Mutations at the interface of a minibinder and a stress-response A/B barrel domain

A phenylalanine on one strand of the target, surrounded by aliphatic side chains, two histidines and a tyrosine, marks the site that receives the C-terminus of a 94-residue helical minibinder. The target is a stress-response A/B barrel domain-containing protein from Chytriomycetaceae. All structures and outcomes described here are computed predictions, and none has been confirmed by experiment.

Target sequence: MVLIHTVAFTQLETATEAQIDAASAALSALAQSIESVEKVYFGRTFTTQRAKGYTHQLVVHLRGKDDLDVYAKHPEHVSVIQNHMVRIFDTANALAMDFEC

Starting binder sequence: QTEEEELEEAAKKVLAKAKEVIELIEEGGDEEEVEKARRRLLSTAVQAFGRFGEERAMRELRREVRGYSEFYREELSKALREIEVKYRDMLYSF

This is the structural model for those sequences.
Amino acid sequence: MVLIHTVAFTQLETATEAQIDAASAALSALAQSIESVEKVYFGRTFTTQRAKGYTHQLVVHLRGKDDLDVYAKHPEHVSVIQNHMVRIFDTANALAMDFEC
Amino acid sequence: QTEEEELEEAAKKVLAKAKEVIELIEEGGDEEEVEKARRRLLSTAVQAFGRFGEERAMRELRREVRGYSEFYREELSKALREIEVKYRDMLYSF
């Protein structure tokens, strides 16, 4: 059983490639710093026709529903959001979906 | 342009959008128009918080609110408290 935590983001016009790269590295590091995080995938979509204006997707593998709140409130996760994501993405309009498989 | 001037401009932009929401509601705007305006307001506020930090941005916003009439000071202060709650909840969403 794995929880697939998925978020789509739209890049702000002011975001630079260096900022996106730093955010990618910070997100990837969560797999090492948060026990319940098994895998992190983050990238720019190469298909845009049905992306609805979203430019990037985050996919996090968690063990299950019980770990979602632990992950969400974890200081390392909150730090990545505050220091990276809110500066380069329109996070107020992000799309989030979760499922177990 | 100095960082302090940029913060002042960002705060004025957030409040202008909050005032737009208040005015749409007062004029009887339909739910779709009000919701679109609320989304733009939240997006603008979150970007200011990301750029300058929530504490610093909120301090400037509260300072700028003092320049409004009593009705708007009350409504804008309420809008800012709601934005603060939404921003903090958003931090737990990704």
């Amino acid at each position: 059983m794995v929880l697939i935590h998925t978020v789509a983001f739209t890049q702000l016009e002011t975001a630079t490639e260096a900022q996106i790269d730093a955010a990618s590295a910070a997100l990837s590091a969560l797999a090492q710093s948060i026990e319940s995080v098994e895998k992190v995938y983050f990238g720019r979509t190469f298909t845009t026709q049905r992306a609805k204006g979203y430019t990037h997707q985050l996919v996090v593998h968690l063990r299950g529903k019980d770990d979602l709140d632990v992950y969400a409130k974890h200081p390392e996760h909150v730090s990545v959001i505050q220091n990276h994501m809110v500066r380069i993405f329109d996070t107020a309009n992000a799309l989030a979906m979760d499922f177990e498989c | 342009q100095t960082e302090e001037e940029e913060l002042e401009e960002a705060a004025k932009k957030v409040l202008a959008k909050a005032k737009e929401v208040i005015e749409l509601i007062e004029e009887g705007g339909d739910e779709e128009e009000v919701e679109k305006a609320r989304r733009r307001l939240l997006s603008t506020a979150v970007q200011a918080f990301g750029r300058f930090g929530e504490e610093r941005a909120m301090r400037e916003l509260r300072r700028e609110v003092r320049g409004y009439s009593e009705f708007y000071r009350e409504e804008l202060s309420k809008a800012l408290r709601e934005i603060e709650v939404k921003y903090r909840d958003m931090l737990y969403s990704f």

The binder meets the target through helix 2, helix 4 and its terminal Phe94. The Phe94 ring lies against target Val7, Phe9, Ile81, Thr91 and Ala94, while its backbone hydrogen-bonds to target His5, Tyr71 and His77. Each candidate mutates the parent sequence, meaning the best binder so far, and its mutations are carried forward only where stated.

The first candidate changes serine 43 to isoleucine and phenylalanine 94 to tryptophan. Ser43, on helix 2, hydrogen-bonds to target Asp90. The binder with these mutations is predicted to underperform the parent sequence by a wide margin. It cannot be placed reliably on the target, so a lost hydrogen bond and a crowded terminal pocket are only possible explanations.

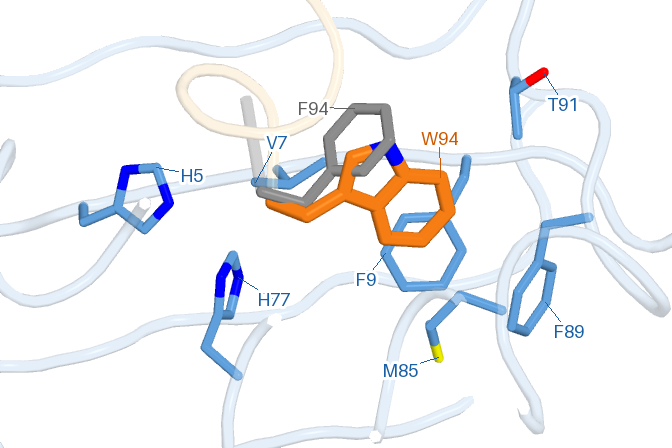
Phenylalanine 94 to tryptophan is shown near target His5, Phe9 and His77, with the old side chain gray, the new one orange and target residues blue. These views use one predicted model apiece and draw its polar contacts as dashes; the text counts only contacts that most of the models share.

Arginine 39 to glutamine, on helix 2, is paired with serine 93 to asparagine, on helix 4. Arg39 hydrogen-bonds to target Asn93, and Ser93 grazes target His5, Val7 and Ala96. Versus the parent sequence, this candidate is predicted to bind worse. Gln39 hydrogen-bonds to target Asn93 and the Ala92 backbone, binder Val46 settles against that alanine, and the new asparagine remains peripheral. These contacts do not explain the decline.

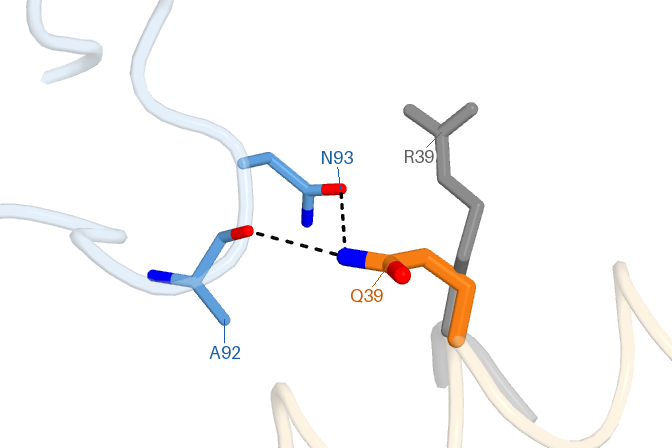
Arginine 39 to glutamine is shown with target Ala92 and Asn93.

Leucine 91 to glutamate accompanies phenylalanine 94 to glutamate. Leu91, on helix 4, rests on target Ile81 and Gln82, beside the pocket holding Phe94. Should both mutations be made, recognition of the target is expected to deteriorate sharply. No dependable bound arrangement emerges, plausibly because carboxylates are costly to bury against a largely nonpolar surface.

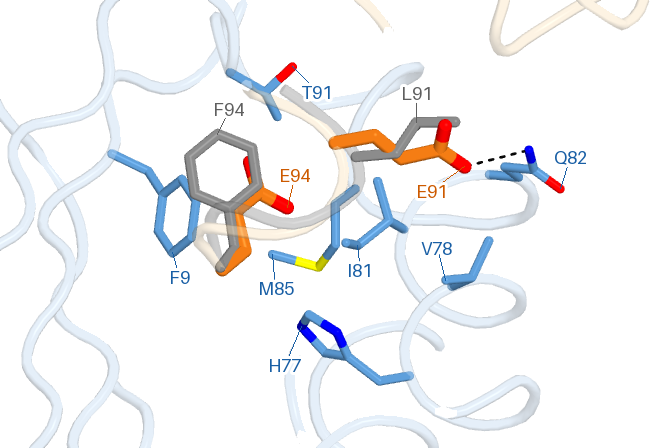
The mutations of leucine 91 and phenylalanine 94 to glutamate are shown with target Phe9, Ile81 and Gln82.

Valine 46 to threonine is combined with phenylalanine 94 to alanine in the pocket. Val46, on helix 2, lightly contacts target Val86, Thr91 and Ala92. The resulting binder is predicted to fall far short of the parent sequence. Thr46 and binder Met90 now meet target Val86, but the terminal alanine keeps only a backbone hydrogen bond to target His77. A methyl group probably leaves too much of the pocket empty.

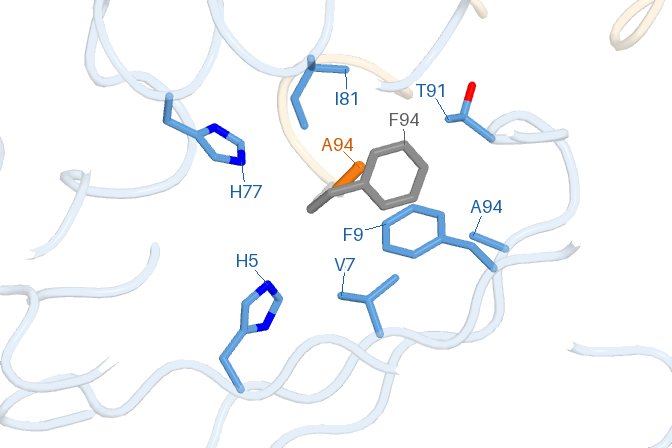
Phenylalanine 94 to alanine is shown with target Val7, Phe9, His77 and Ile81.

Valine 46 to phenylalanine enlarges that lightly engaged side chain, while tyrosine 92 to leucine replaces a helix 4 ring lying on target Ala72, Lys73 and Val78. Versus the parent sequence, the pair is predicted to bind better, and both mutations are carried forward. Phe46 takes over from binder Leu42 against target Ala92, Leu92 retains target Ala72 and Lys73, and binder Met90 gains target Val86. The new ring may fill a nonpolar gap, although neither mutation can be credited alone.

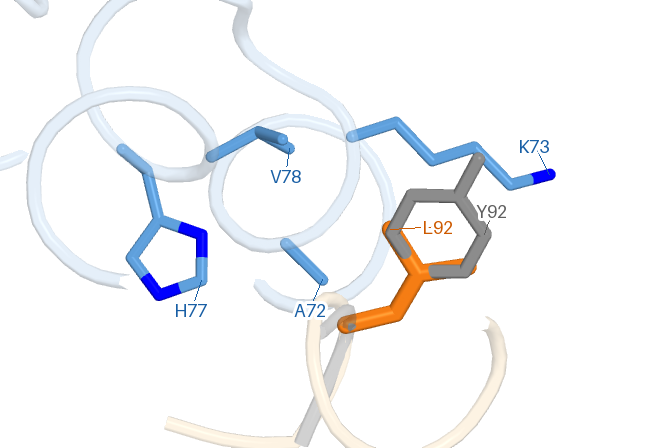
Tyrosine 92 to leucine is shown with target Ala72, Lys73, His77 and Val78.

Leucine 91 to phenylalanine and phenylalanine 94 to lysine alter two residues that share target Ile81. With both in place, modelled recognition deteriorates greatly, and the binding position becomes uncertain. A charge in the nonpolar pocket is a likely cause, and added bulk at binder position 91 may contribute.

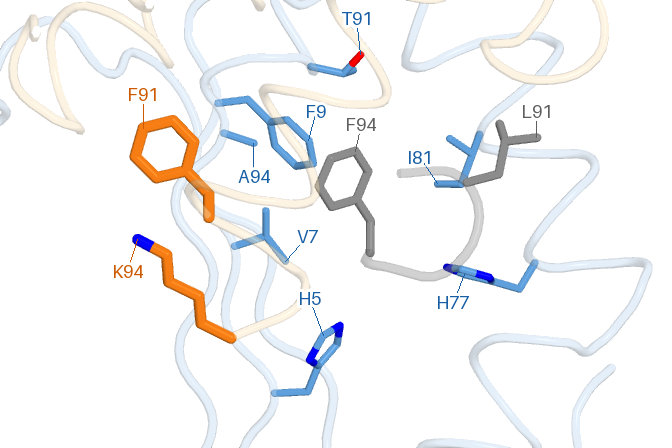
Leucine 91 to phenylalanine and phenylalanine 94 to lysine are overlaid on the parent sequence's pose, near target Phe9, Ile81 and Thr91.

Glutamine 47 to arginine comes with leucine 92 to asparagine. Gln47, on helix 2, leans on target Leu12, and Leu92 on target Ala72 and Lys73. This binder is predicted to underperform the parent sequence. Arg47 keeps its contact and binder Arg39 lies against target Asn93, but Asn92 retains only target Lys73. A polar amide may cover the methyl group of target Ala72 less well than leucine does.

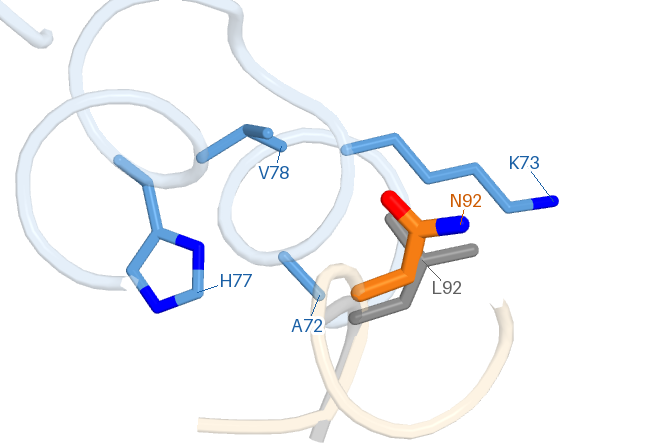
Leucine 92 to asparagine is shown with target Ala72 and Lys73.

Tyrosine 87 to glutamate is paired with phenylalanine 94 to leucine. Tyr87, on helix 4, brushes target Val86, and Phe94 fills the pocket. Versus the parent sequence, predicted binding is much worse. Glu87 makes no lasting contact, while Leu94 touches target Phe9, Ile81 and Thr91 and keeps only the backbone hydrogen bond to target His5. The loss could reflect the charge replacing the tyrosine ring, the reduced pocket contact or both, and this pair cannot separate them.

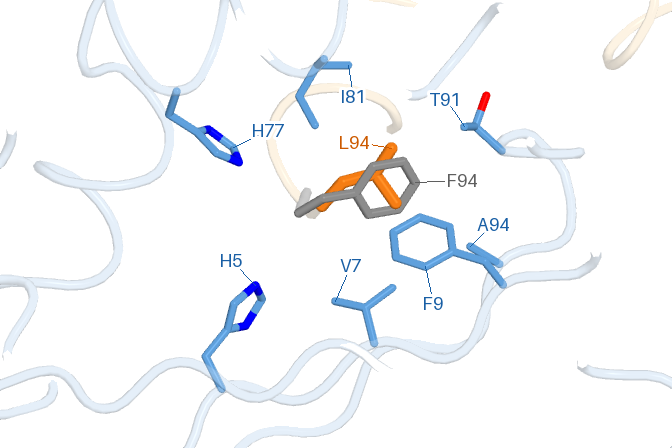
Phenylalanine 94 to leucine is shown with target His5, Phe9, Ile81 and Thr91.

Glutamine 47 to glutamate changes the neighbor of target Leu12, and leucine 91 to arginine changes that of target Ile81 and Gln82. Should both be made, recognition is predicted to deteriorate severely. Both new residues keep those partners, and binder Ser43 adds a hydrogen bond to target Asn93, so the contacts alone do not account for the result. Placing charges against leucine and isoleucine may carry a desolvation cost.

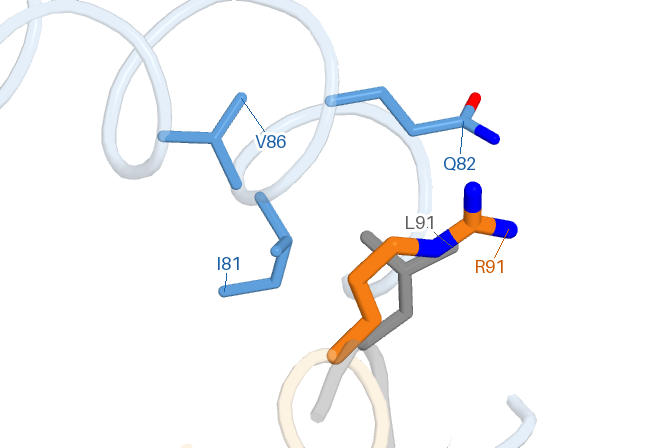
Leucine 91 to arginine is shown with target Ile81, Gln82 and Val86.

Leucine 42 to isoleucine and phenylalanine 46 to threonine both face target Ala92, which Leu42 skims and Phe46 covers. The binder with this pair is predicted to trail the parent sequence by a large margin. Ile42 closes on that alanine, but Thr46 makes only faint contact, and binder Met90 loses target Val86. A small polar residue seems a poor substitute for the ring against this target loop.

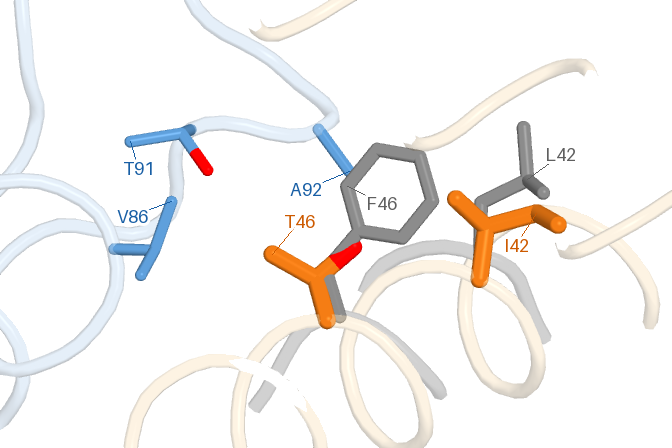
Leucine 42 to isoleucine and phenylalanine 46 to threonine are shown with target Val86, Thr91 and Ala92.

Leucine 42 to alanine and leucine 91 to threonine shorten one side chain near target Ala92 and another on target Ile81 and Gln82. Versus the parent sequence, computed binding is far worse. Ala42 stays marginal and Thr91 of the binder loses target Gln82, although binder Phe46 gains target Thr91. Threonine is probably too short and polar to cover this face of the target helix.

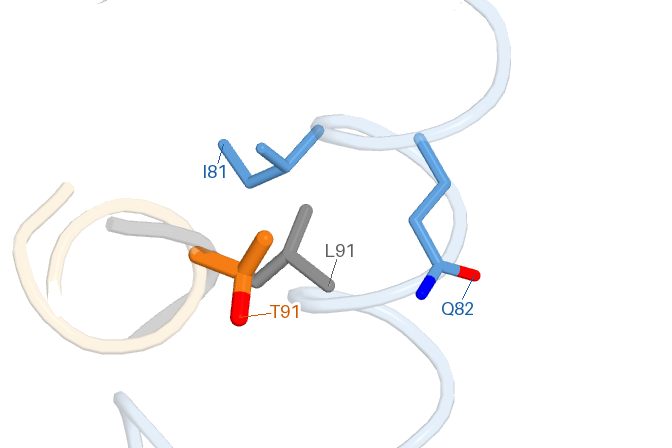
Leucine 91 to threonine is shown with target Ile81 and Gln82.

Tyrosine 87 to methionine, at the edge of target Val86, accompanies leucine 91 to tyrosine, over target Ile81 and Gln82. With these mutations, recognition is expected to deteriorate greatly. Met87 has no stable partner, whereas Tyr91 adds target Val78 and a hydrogen bond to target Gln82. Binder Ser43 and Phe46 also gain contacts, but binder Leu92 leaves target Ala72 and Lys73, and binder Arg51 approaches target Arg87. The bulky ring may shift the binder, sacrificing packing and bringing like charges together.

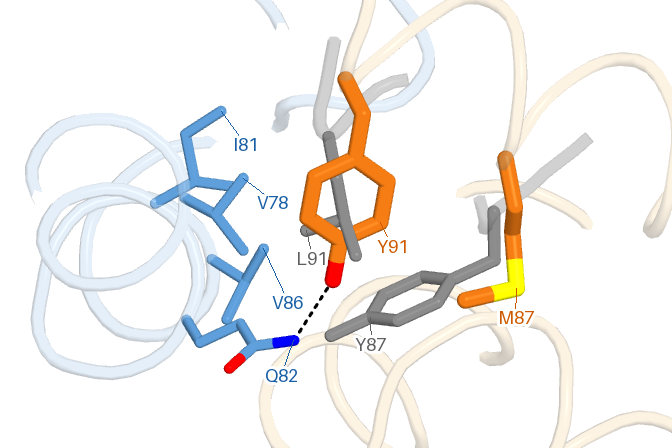
Tyrosine 87 to methionine and leucine 91 to tyrosine are shown with target Val78, Ile81, Gln82 and Val86.

Methionine 90 to leucine and leucine 92 to valine both lie on helix 4. Met90 spans target Val86 and Thr91, while Leu92 meets target Ala72 and Lys73. This binder is predicted to underperform the parent sequence. Val92 keeps both partners, but Leu90 reaches only target Thr91, suggesting that methionine's length helps it bridge the two target residues.

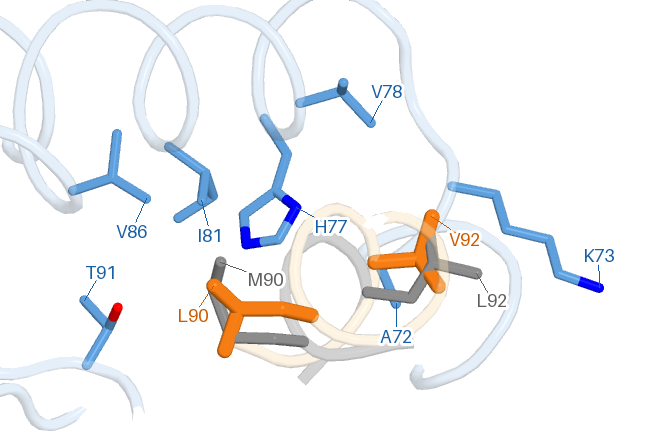
Methionine 90 to leucine and leucine 92 to valine are shown with target Ala72, Lys73, Val86 and Thr91.

Phenylalanine 46 to leucine and phenylalanine 94 to histidine replace the rings on target Ala92 and in the pocket. Versus the parent sequence, the candidate is predicted to bind far worse. Leu46 exchanges its contact for a backbone hydrogen bond to target Gln82. His94 lies against target Phe9, Ile81, Met85 and Thr91, with backbone hydrogen bonds to target Tyr71 and His77. Helix 2 appears to have moved, and the polar imidazole may suit the pocket poorly.

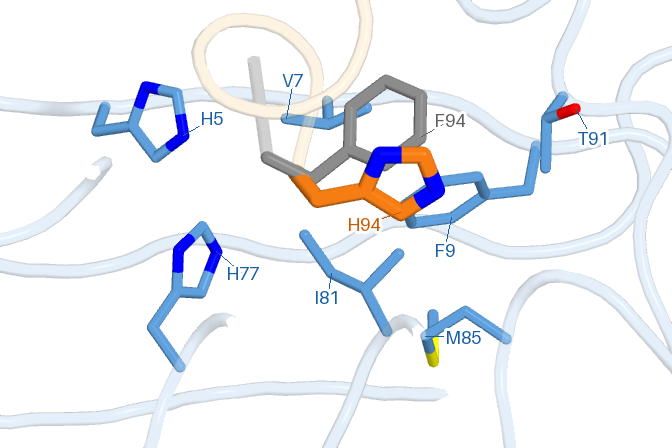
Phenylalanine 94 to histidine is shown with target Phe9, His77, Ile81 and Met85.

Serine 43 to lysine replaces the hydrogen-bonding partner of target Asp90, and phenylalanine 94 to tryptophan enlarges the pocket residue. Should both be made, predicted recognition deteriorates sharply. Lys43 lies along target Leu12 and Asp90 without that bond. Trp94 reaches target Met85 but keeps a backbone hydrogen bond only to target His77, and binder Leu92 loses target Ala72. The indole may displace the terminus, though its effect is never separated from the loss of Ser43.

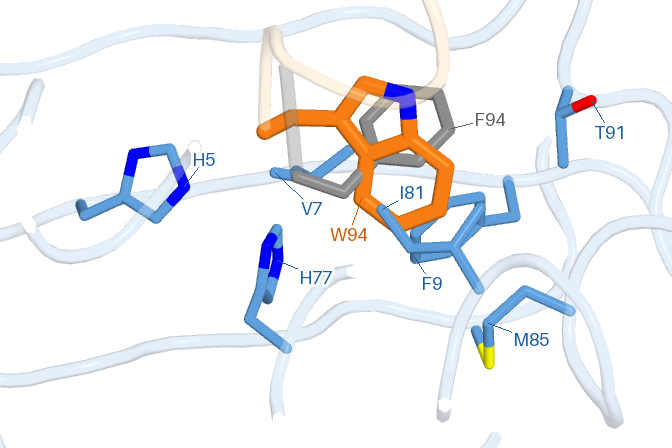
Phenylalanine 94 to tryptophan is shown with target Val7, Phe9, His77 and Met85.

Leucine 91 to isoleucine, over target Ile81 and Gln82, is combined with phenylalanine 94 to leucine in the pocket. The binder with this pair is predicted to outbind the parent sequence, and both mutations are carried forward. Ile91 keeps both partners and adds target Val78. Leu94 again contacts target Phe9, Ile81 and Thr91, with a backbone hydrogen bond to target His5. Because the same leucine fares poorly alongside Glu87, the difference points to a better fit of isoleucine at binder position 91, the retention of Tyr87, or both.

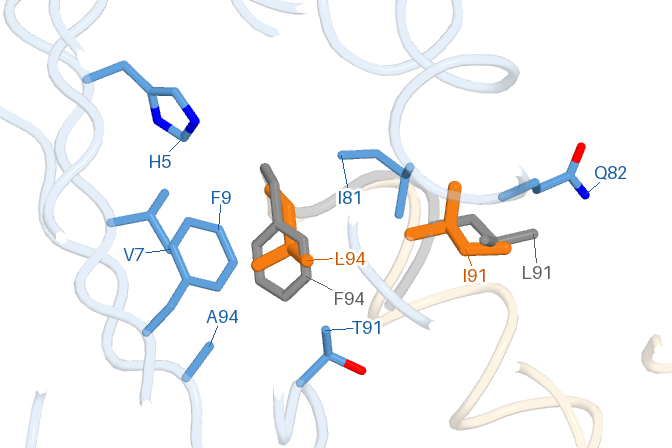
Leucine 91 to isoleucine and phenylalanine 94 to leucine are shown with target His5, Phe9, Ile81 and Gln82.

Phenylalanine 46 to methionine is paired with serine 93 to alanine. Phe46 covers target Ala92, and Ser93 sits loosely by target His5, Val7 and Ala96. Versus the parent sequence, modelled binding is worse. Both positions keep their contacts and binder Leu42 returns to target Ala92, but binder Tyr87 loses its packing against target Val86. A flexible chain may brace this region less well than a rigid ring.

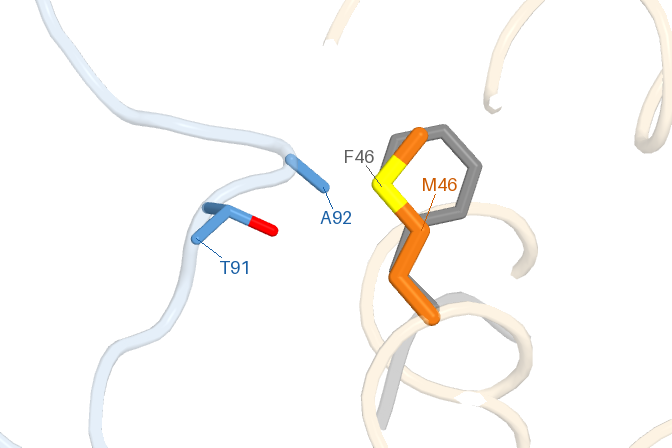
Phenylalanine 46 to methionine is shown with target Thr91 and Ala92.

Methionine 58 to leucine, on helix 3, and aspartate 89 to glutamate, on helix 4, change residues with no persistent target contact. With both made, recognition is expected to continue essentially unaltered, and the parent sequence is retained. Neither new side chain engages the target, which likely explains the neutral result.

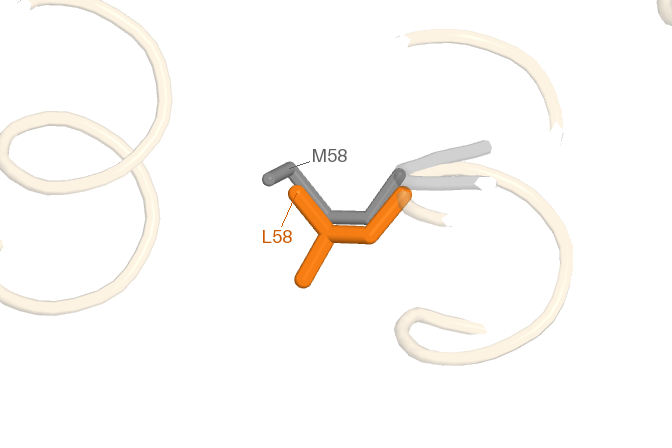
Methionine 58 to leucine is shown, with no target residue near enough to draw.

The best design overall carries valine 46 to phenylalanine, leucine 91 to isoleucine, tyrosine 92 to leucine and phenylalanine 94 to leucine. It is predicted to bind far better than the starting design, and its interface is modelled with confidence.

Final binder sequence: QTEEEELEEAAKKVLAKAKEVIELIEEGGDEEEVEKARRRLLSTAFQAFGRFGEERAMRELRREVRGYSEFYREELSKALREIEVKYRDMILSL

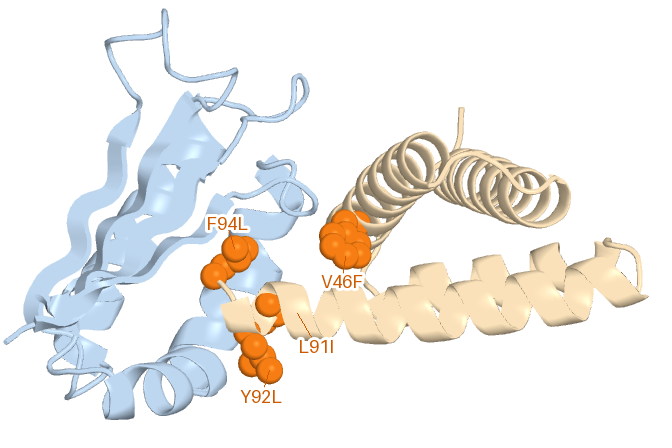
The whole final complex is shown with the target pale blue, the binder pale orange and the side chains that differ from the start as orange spheres.

The predictions favor a binder that offers this target closely sized nonpolar side chains, although every preference is inferred from paired mutations. The favored set is isoleucine at position 91 against target Val78, Ile81 and Gln82, leucine at 92 against target Ala72 and Lys73, methionine at 90 across target Val86 and Thr91, and phenylalanine at 46 over target Ala92. Position 94 suits a medium to large hydrophobic residue beside target Phe9, either phenylalanine or, together with Ile91, leucine, with its backbone bonded to target His5. The predictions also favor keeping binder Ser43, Gln47 and Tyr87 against target Asp90, Leu12 and Val86, respectively. They disfavor charges at 47, 87, 91 and 94, threonine or aromatic rings at 91, alanine, histidine or tryptophan at 94, and giving up the ring at 46.